Client: The target is a bacterial glutathione peroxidase, with this sequence: MRLLALLTGLFLMATNTVSAETPETKPGDNAYDFSFTTLVGHHPLPLSSFRGKVLIIVNTASKCGFTPQYAALEKLYEQYKDRGLVILGVPANDFGSQEPGTEQEIANFCQLNFGVSFPMTAKEVVSGKNAHPFYLWAKKKLGFGSAPKWNFHKYIINRKGELVTYFYSTTSPESKRFVKAVENALNEPA

The starting design is a 65-residue minibinder: NNVDVRFLRGRVADELRRHPGNAEVRRLARRVERILRRAERVDDPDEREDLSDEAMGLWVRMLEA

In silico complex, binder last:
Amino acid sequence: MRLLALLTGLFLMATNTVSAETPETKPGDNAYDFSFTTLVGHHPLPLSSFRGKVLIIVNTASKCGFTPQYAALEKLYEQYKDRGLVILGVPANDFGSQEPGTEQEIANFCQLNFGVSFPMTAKEVVSGKNAHPFYLWAKKKLGFGSAPKWNFHKYIINRKGELVTYFYSTTSPESKRFVKAVENALNEPA
Amino acid sequence: NNVDVRFLRGRVADELRRHPGNAEVRRLARRVERILRRAERVDDPDEREDLSDEAMGLWVRMLEA
Repeated sequence: MRLLALLTGLFLMATNTVSAETPETKPGDNAYDFSFTTLVGHHPLPLSSFRGKVLIIVNTASKCGFTPQYAALEKLYEQYKDRGLVILGVPANDFGSQEPGTEQEIANFCQLNFGVSFPMTAKEVVSGKNAHPFYLWAKKKLGFGSAPKWNFHKYIINRKGELVTYFYSTTSPESKRFVKAVENALNEPA
Repeated sequence: NNVDVRFLRGRVADELRRHPGNAEVRRLARRVERILRRAERVDDPDEREDLSDEAMGLWVRMLEA
């Protein structure tokens, strides 16, 4: 429980039900309540550090048949980063055990094969009851079908930190539908 | 593209093995296979992707069945 600086014996601001005493955002209302760790160095990476940006969160794997999507994601990032796009790659071993490597091996793979310049997190669990809190929240917000079912599942988060939509593994980052969703989000104010 | 088709056939086969007596799973699997066969015949990458995403959505429904 937060310590409220409430006066004893006086109901000034009265009520633990009064909103004026708790300025922080509530968990589960916004993507900015969640944090990852950087792939290299394991530094905190709160999603609030991307406030005002359009954020794509994509779970990745080095040994997946969809790994050509790394190049498509990098191209998209280069095209839109100056307009406020951020892509966050989340390595995950959940699906087919296709990200078994160390974080150093993952970082080397992404750089050497695809020149990835967008940020990557430390390896996370992205499905099931032990998933990272962001993924539990996304499933609760958009339902069962919105949770990752394979590698390269993608979420779009708008400039206000709201979860807009998701795309399956089979939707390329170069596809007209994906690019349109990204552009729509970029065109909305923060 | 052939990666999406191979991937989805594998996922559908897995669901059929997990739920051998489930008529809904079998019905969805037949629908997915029809879509994948069409996707193999289509040269337009946008149309192929739409078919792959439709098949993907049906596989997700099989997981819920």

How does it sit on the target?

Consultant: Structures and outcomes here are computed, not measured, with each swap judged by how its predicted interface scores. The binder uses two helices. On helix 1, V3, F7 and R11 cover the target's F66 and W150, while D4 rests on target T170.

Helix 3 has a polar beginning. Binder D46 forms a salt bridge with target K176, and D50 and D53 pair with target R177. Binder E49, S52 and D53 line the target loop from T170 to S175. Farther along, binder M56, W59, V60, L63 and E64 spread over a patch that includes target F144, K149 and Y168.

Client: The first step is V60->W, on helix 3. How does it fare?

Consultant: It is far inferior by the score. V60 nestles against target F144, K149 and Y168, whereas the tryptophan variant cannot be placed reliably on the target. The likely reading is that a large, rigid indole does not fit where the compact valine does. The starting design remains the running best.

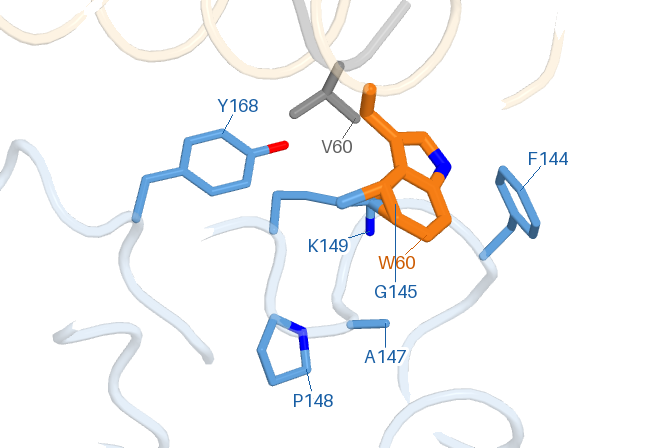
Binder V60->W near target F144, K149 and Y168, with the old side chain gray, the new one orange and target residues blue. Throughout, dashed lines are the polar contacts of just the one model drawn; the discussion ignores those that don't recur across predictions.

Client: What about E49->T, earlier in that helix?

Consultant: By the score, this is far superior, and it becomes the running best. E49 touches target T171 and hydrogen bonds to S175 and the backbone of S172. T49 gives up those bonds and simply rests against T171 and S175. Meanwhile, binder D53 settles against target T171, and binder D46 trades its salt bridge with target K176 for a hydrogen bond to that residue's backbone. The shorter side chain may let the helix seat more snugly against the loop.

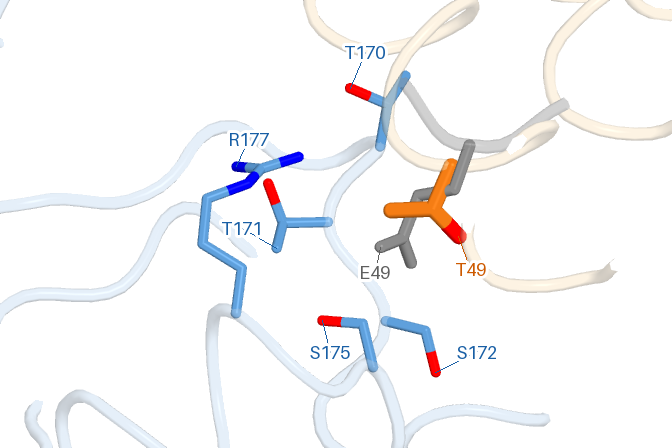
Binder E49->T beside target T171, S172 and S175.

Client: How do V3->T, M56->I and E64->M do together?

Consultant: The trio is far inferior by the score and is dropped. In the running best, V3 touches target G65 and F66, M56 lies on target Y168 and T170, and E64 meets target F144. The variant has no dependable placement to compare. Isoleucine's branching near the backbone might fit poorly at 56, but no single swap can be blamed.

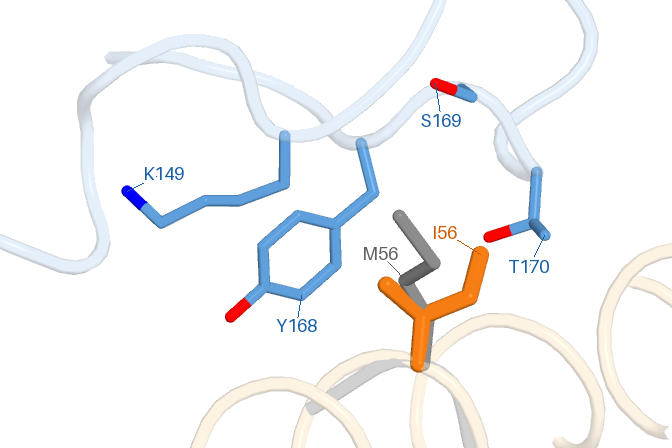
Binder M56->I near target Y168 and T170, with the variant laid onto the earlier design's pose.

Client: And D46->Y on its own?

Consultant: Far inferior by the score, so D46 stays. The aspartate leans on target K176 and hydrogen bonds to its backbone, while with tyrosine the binder's position becomes uncertain. A bulky, neutral ring is probably a poor substitute for a short acid beside the target's basic K176 and R177.

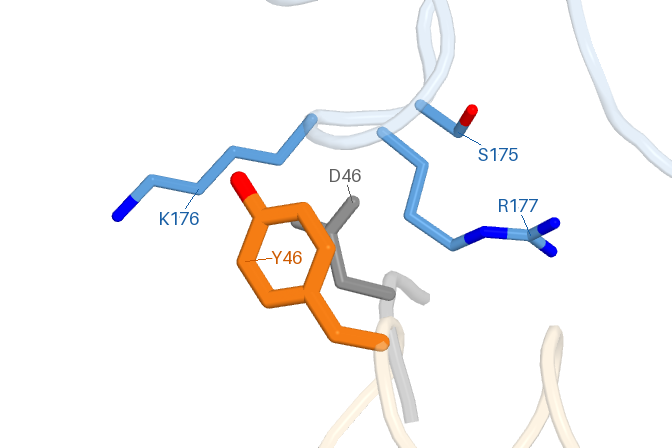
Binder D46->Y beside target S175, K176 and R177.

Client: What comes of combining D4->Y, F7->M and T49->Y?

Consultant: That step is far inferior by the score, and none of it is kept. It alters D4 against target T170, F7 against target F66 and W150, and T49 against target T171 and S175. No trustworthy arrangement emerges afterward. Two added tyrosines could crowd the target loop, though their effects cannot be separated from losing the ring at 7.

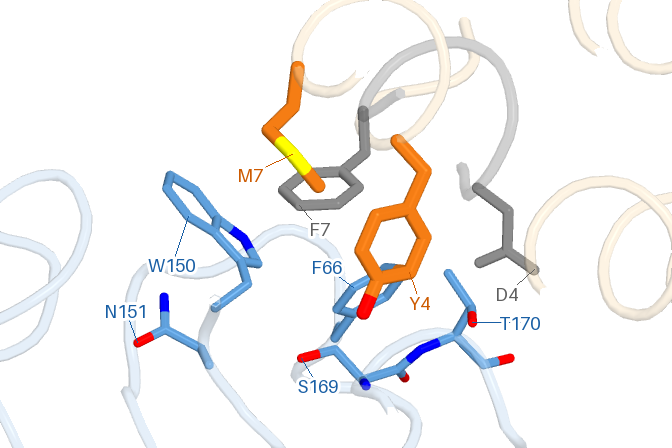
Binder D4->Y and F7->M near target F66, W150 and T170.

Client: Suppose the swaps are V3->P, M56->H and E64->D.

Consultant: The result is inferior by the score, and the running best stands. H56 still touches target Y168 and T170, and D64 still touches target F144, but P3 loses valine's hold on target G65 and F66. That loss may matter, as may histidine's greater polarity; this step cannot tell them apart.

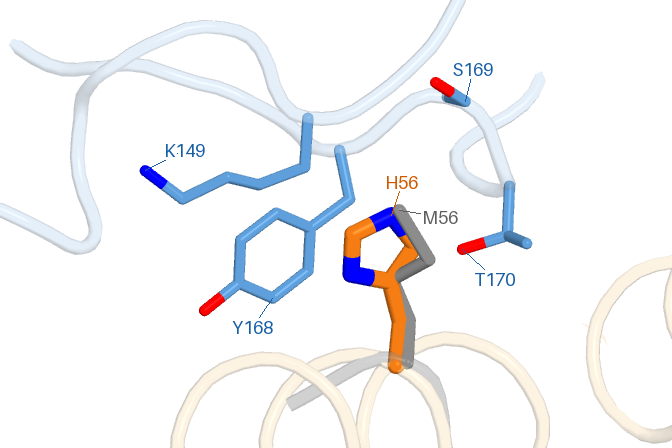
Binder M56->H beside target Y168 and T170.

Client: What does M56->F do alone?

Consultant: It is superior by the score and is carried forward. Phenylalanine keeps methionine's contacts with target Y168 and T170 and also reaches target K149 and S169. A broad, nonpolar ring seems to cover this surface more fully. Both a tyrosine ring and the carbon stretch of a lysine make good neighbors for such a group.

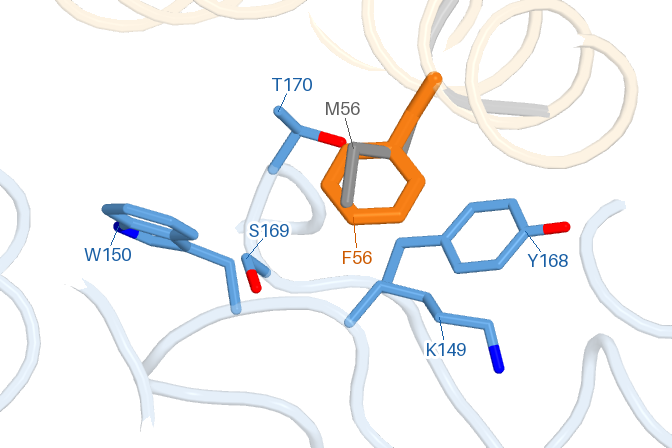
Binder M56->F among target K149, Y168, S169 and T170, with the earlier binder laid onto the variant's pose.

Client: How about N2->D, D4->A and E64->D?

Consultant: Together they are superior by the score, so all three join the running best. The contacts do not explain why. Binder position 2 has no stable partner on the target before or after, A4 touches target T170 as D4 does, and D64 takes over from E64 at target F144. Alanine generally favors helices, but no swap can be credited individually.

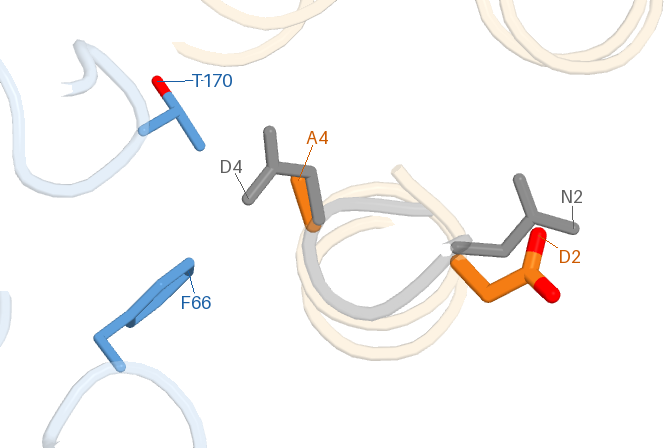
Binder D4->A and N2->D, shown with target F66 and T170.

Client: What happens with A4->S?

Consultant: It is about level by the score, and A4 is retained. Either side chain rests on target T170. Serine's hydroxyl finds no hydrogen bond with the target, so it appears to be tolerated without adding anything.

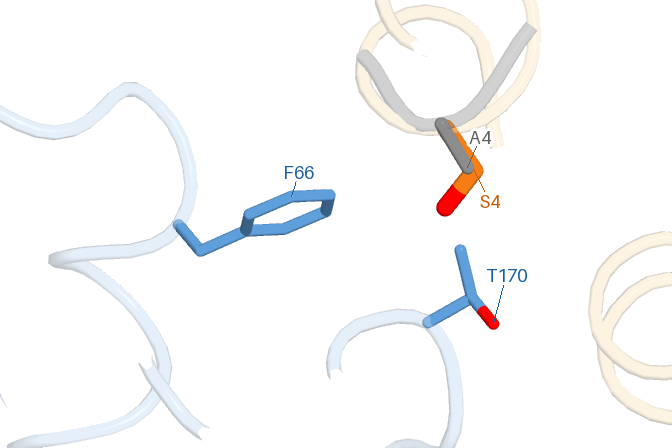
Binder A4->S near target F66 and T170.

Client: And F56->Q?

Consultant: Glutamine is inferior by the score, leaving F56 in place. Q56 stays against target Y168 and T170 and hydrogen bonds to both the side chain and backbone of T170, which binder L8 now touches too. However, the contacts with target K149 and S169 disappear. The ring's coverage seems worth more than the new bonds, perhaps because polar groups must shed water to form them.

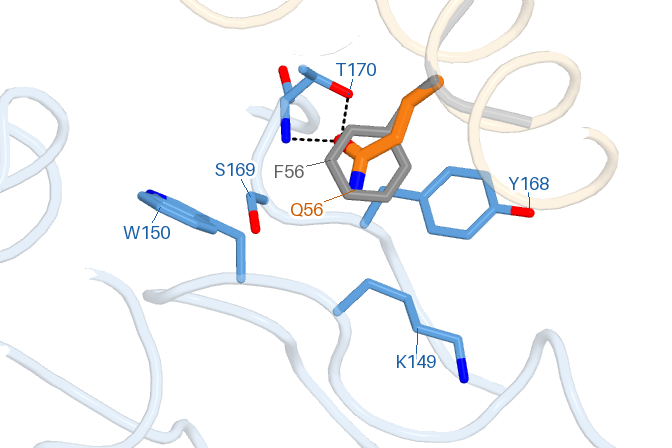
Binder F56->Q among target K149, Y168, S169 and T170.

Client: Where does D46->Q land?

Consultant: By the score it is inferior, and it is set aside. Q46 preserves the contact and backbone hydrogen bond with target K176 and adds a contact with target S175, so lost contacts are not the explanation. Taken with the tyrosine result, it suggests a preference for a short side chain, a negative charge, or both.

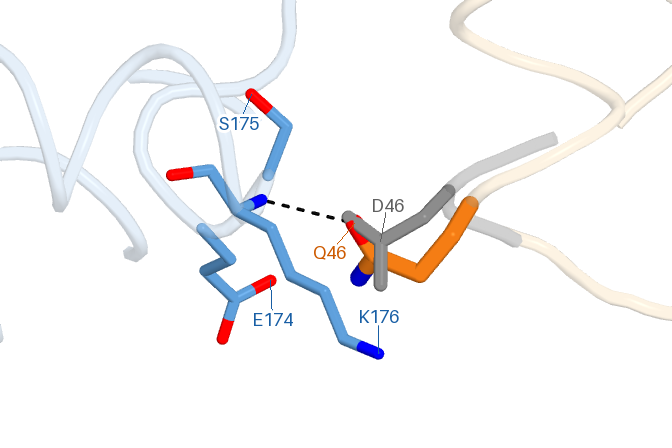
Binder D46->Q beside target E174, S175 and K176.

Client: What about D50->N, one helical turn along?

Consultant: The score is essentially unchanged, and the running best keeps D50. Aspartate forms a salt bridge with target R177, whereas neutral asparagine only grazes it. That charge pair looks dispensable, possibly because binder D53 also pairs with the arginine.

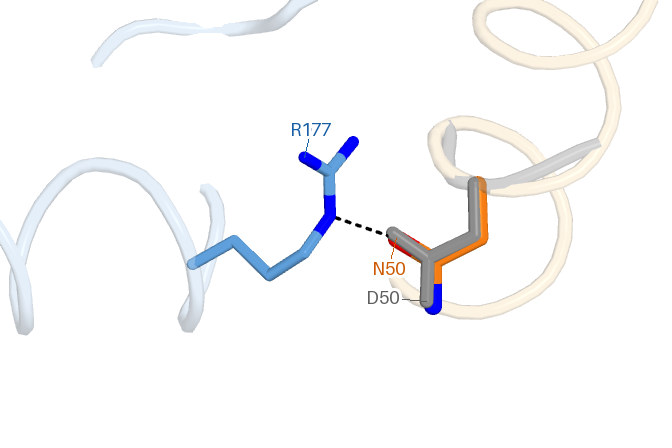
Binder D50->N beside target R177.

Client: Back on helix 1, how does F7->L compare?

Consultant: It comes out roughly even by the score, so F7 stays. Leucine touches the same target residues, F66 and W150. Binder A4 also gains contact with F66, and binder F56 with W150. This aromatic patch apparently accepts a nonpolar partner without a ring.

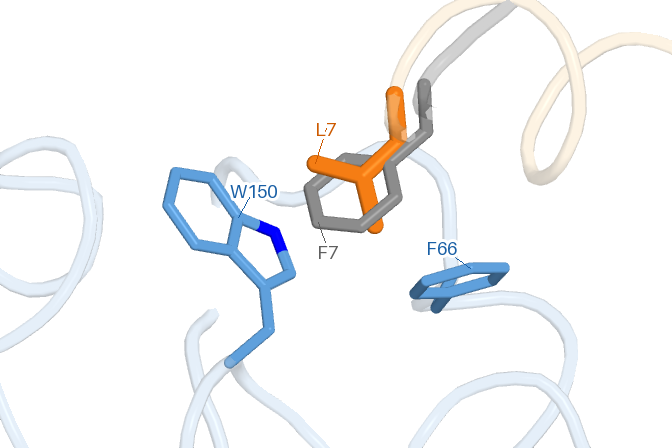
Binder F7->L against target F66 and W150.

Client: What is the effect of D53->N?

Consultant: That swap is inferior by the score and is not adopted. N53 still hydrogen bonds to target T170 and T171, but loses the salt bridge with target R177 and the bond to the T171 backbone. Binder T49 also slips off target S175. The same chemical change is tolerated at 50, so the acid probably matters more at 53, where it links the loop and the arginine.

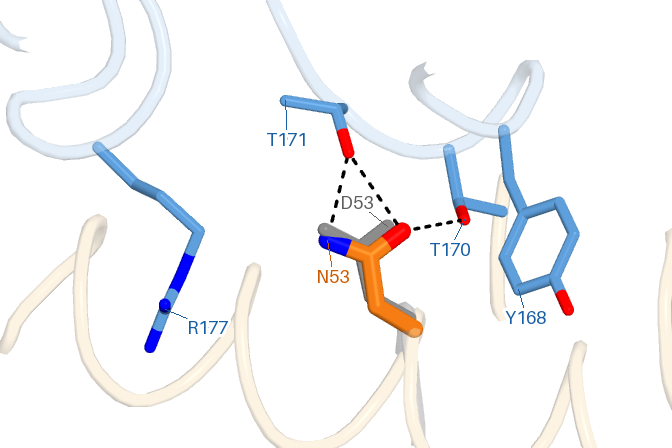
Binder D53->N among target T170, T171 and R177.

Client: How do D46->A, F56->G and D64->E fare as a set?

Consultant: They are far inferior by the score, and the running best holds. The variant cannot be positioned with any certainty. Alanine lacks the group that bonds to the target's K176 backbone, and glycine removes the ring spanning target K149 and Y168 through T170 while tending to loosen helices. Those seem likelier causes than restoring glutamate beside target F144, though none is isolated.

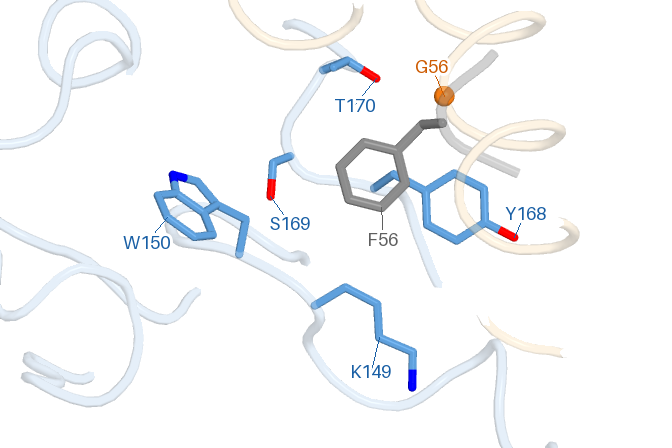
Binder F56->G near target K149, Y168, S169 and T170.

Client: And F7->W, R11->Q and L63->R?

Consultant: This combination is far inferior by the score and is discarded. W7 remains on target F66 and W150, but Q11 loses arginine's contact with W150. R63 replaces leucine's packing against target F144 and K149 with a hydrogen bond to the K149 backbone. Binder F56 and W59 gain contact with target W150, and D53 with target Y168, while V3 leaves target G65 and D46 lets go of target K176. The binder seems to shift as a whole, with no one swap clearly responsible.

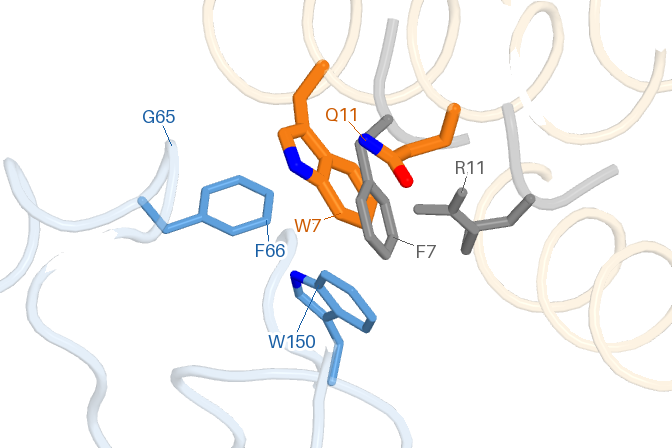
Binder F7->W and R11->Q near target G65, F66 and W150.

Client: Which design is best overall?

Consultant: The one carrying N2->D, D4->A, E49->T, M56->F and E64->D. It is far superior to the start by the score, and its interface is predicted with confidence, though whether it really binds is unknown. Its sequence is: NDVAVRFLRGRVADELRRHPGNAEVRRLARRVERILRRAERVDDPDERTDLSDEAFGLWVRMLDA

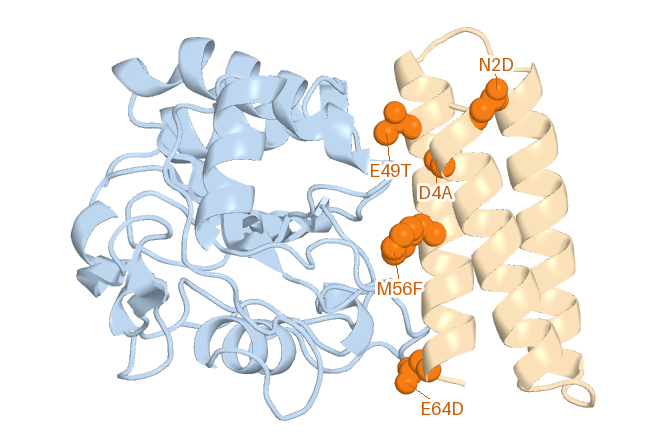
The whole final complex, with the target pale blue, the binder pale orange and side chains that differ from the start as orange spheres.

Client: So what does this target want from a binder?

Consultant: The predictions favor helix 3 lying along the target's Y168 to R177 stretch, with short side chains at its polar end: aspartate at binder 46 against target K176, threonine at 49 against target T171 and S175, and aspartate at 53 joining target T170, T171 and R177. Farther along, they favor nonpolar cover, with phenylalanine at 56, a compact valine at 60, and W59 and L63 completing the patch over target F144 and K149.

On helix 1, phenylalanine or leucine at 7 suits target F66 and W150, and alanine or serine serves at 4. The charge at binder 50 appears optional.

The predictions disfavor tryptophan at 60, larger neutral residues at 46, losing the charge at 53, and trading the ring at 56 for glutamine's hydrogen bonds. Changes at 3, 11 and 63, and tyrosine at 4 or 49, also call for caution, although that evidence comes only from combined swaps.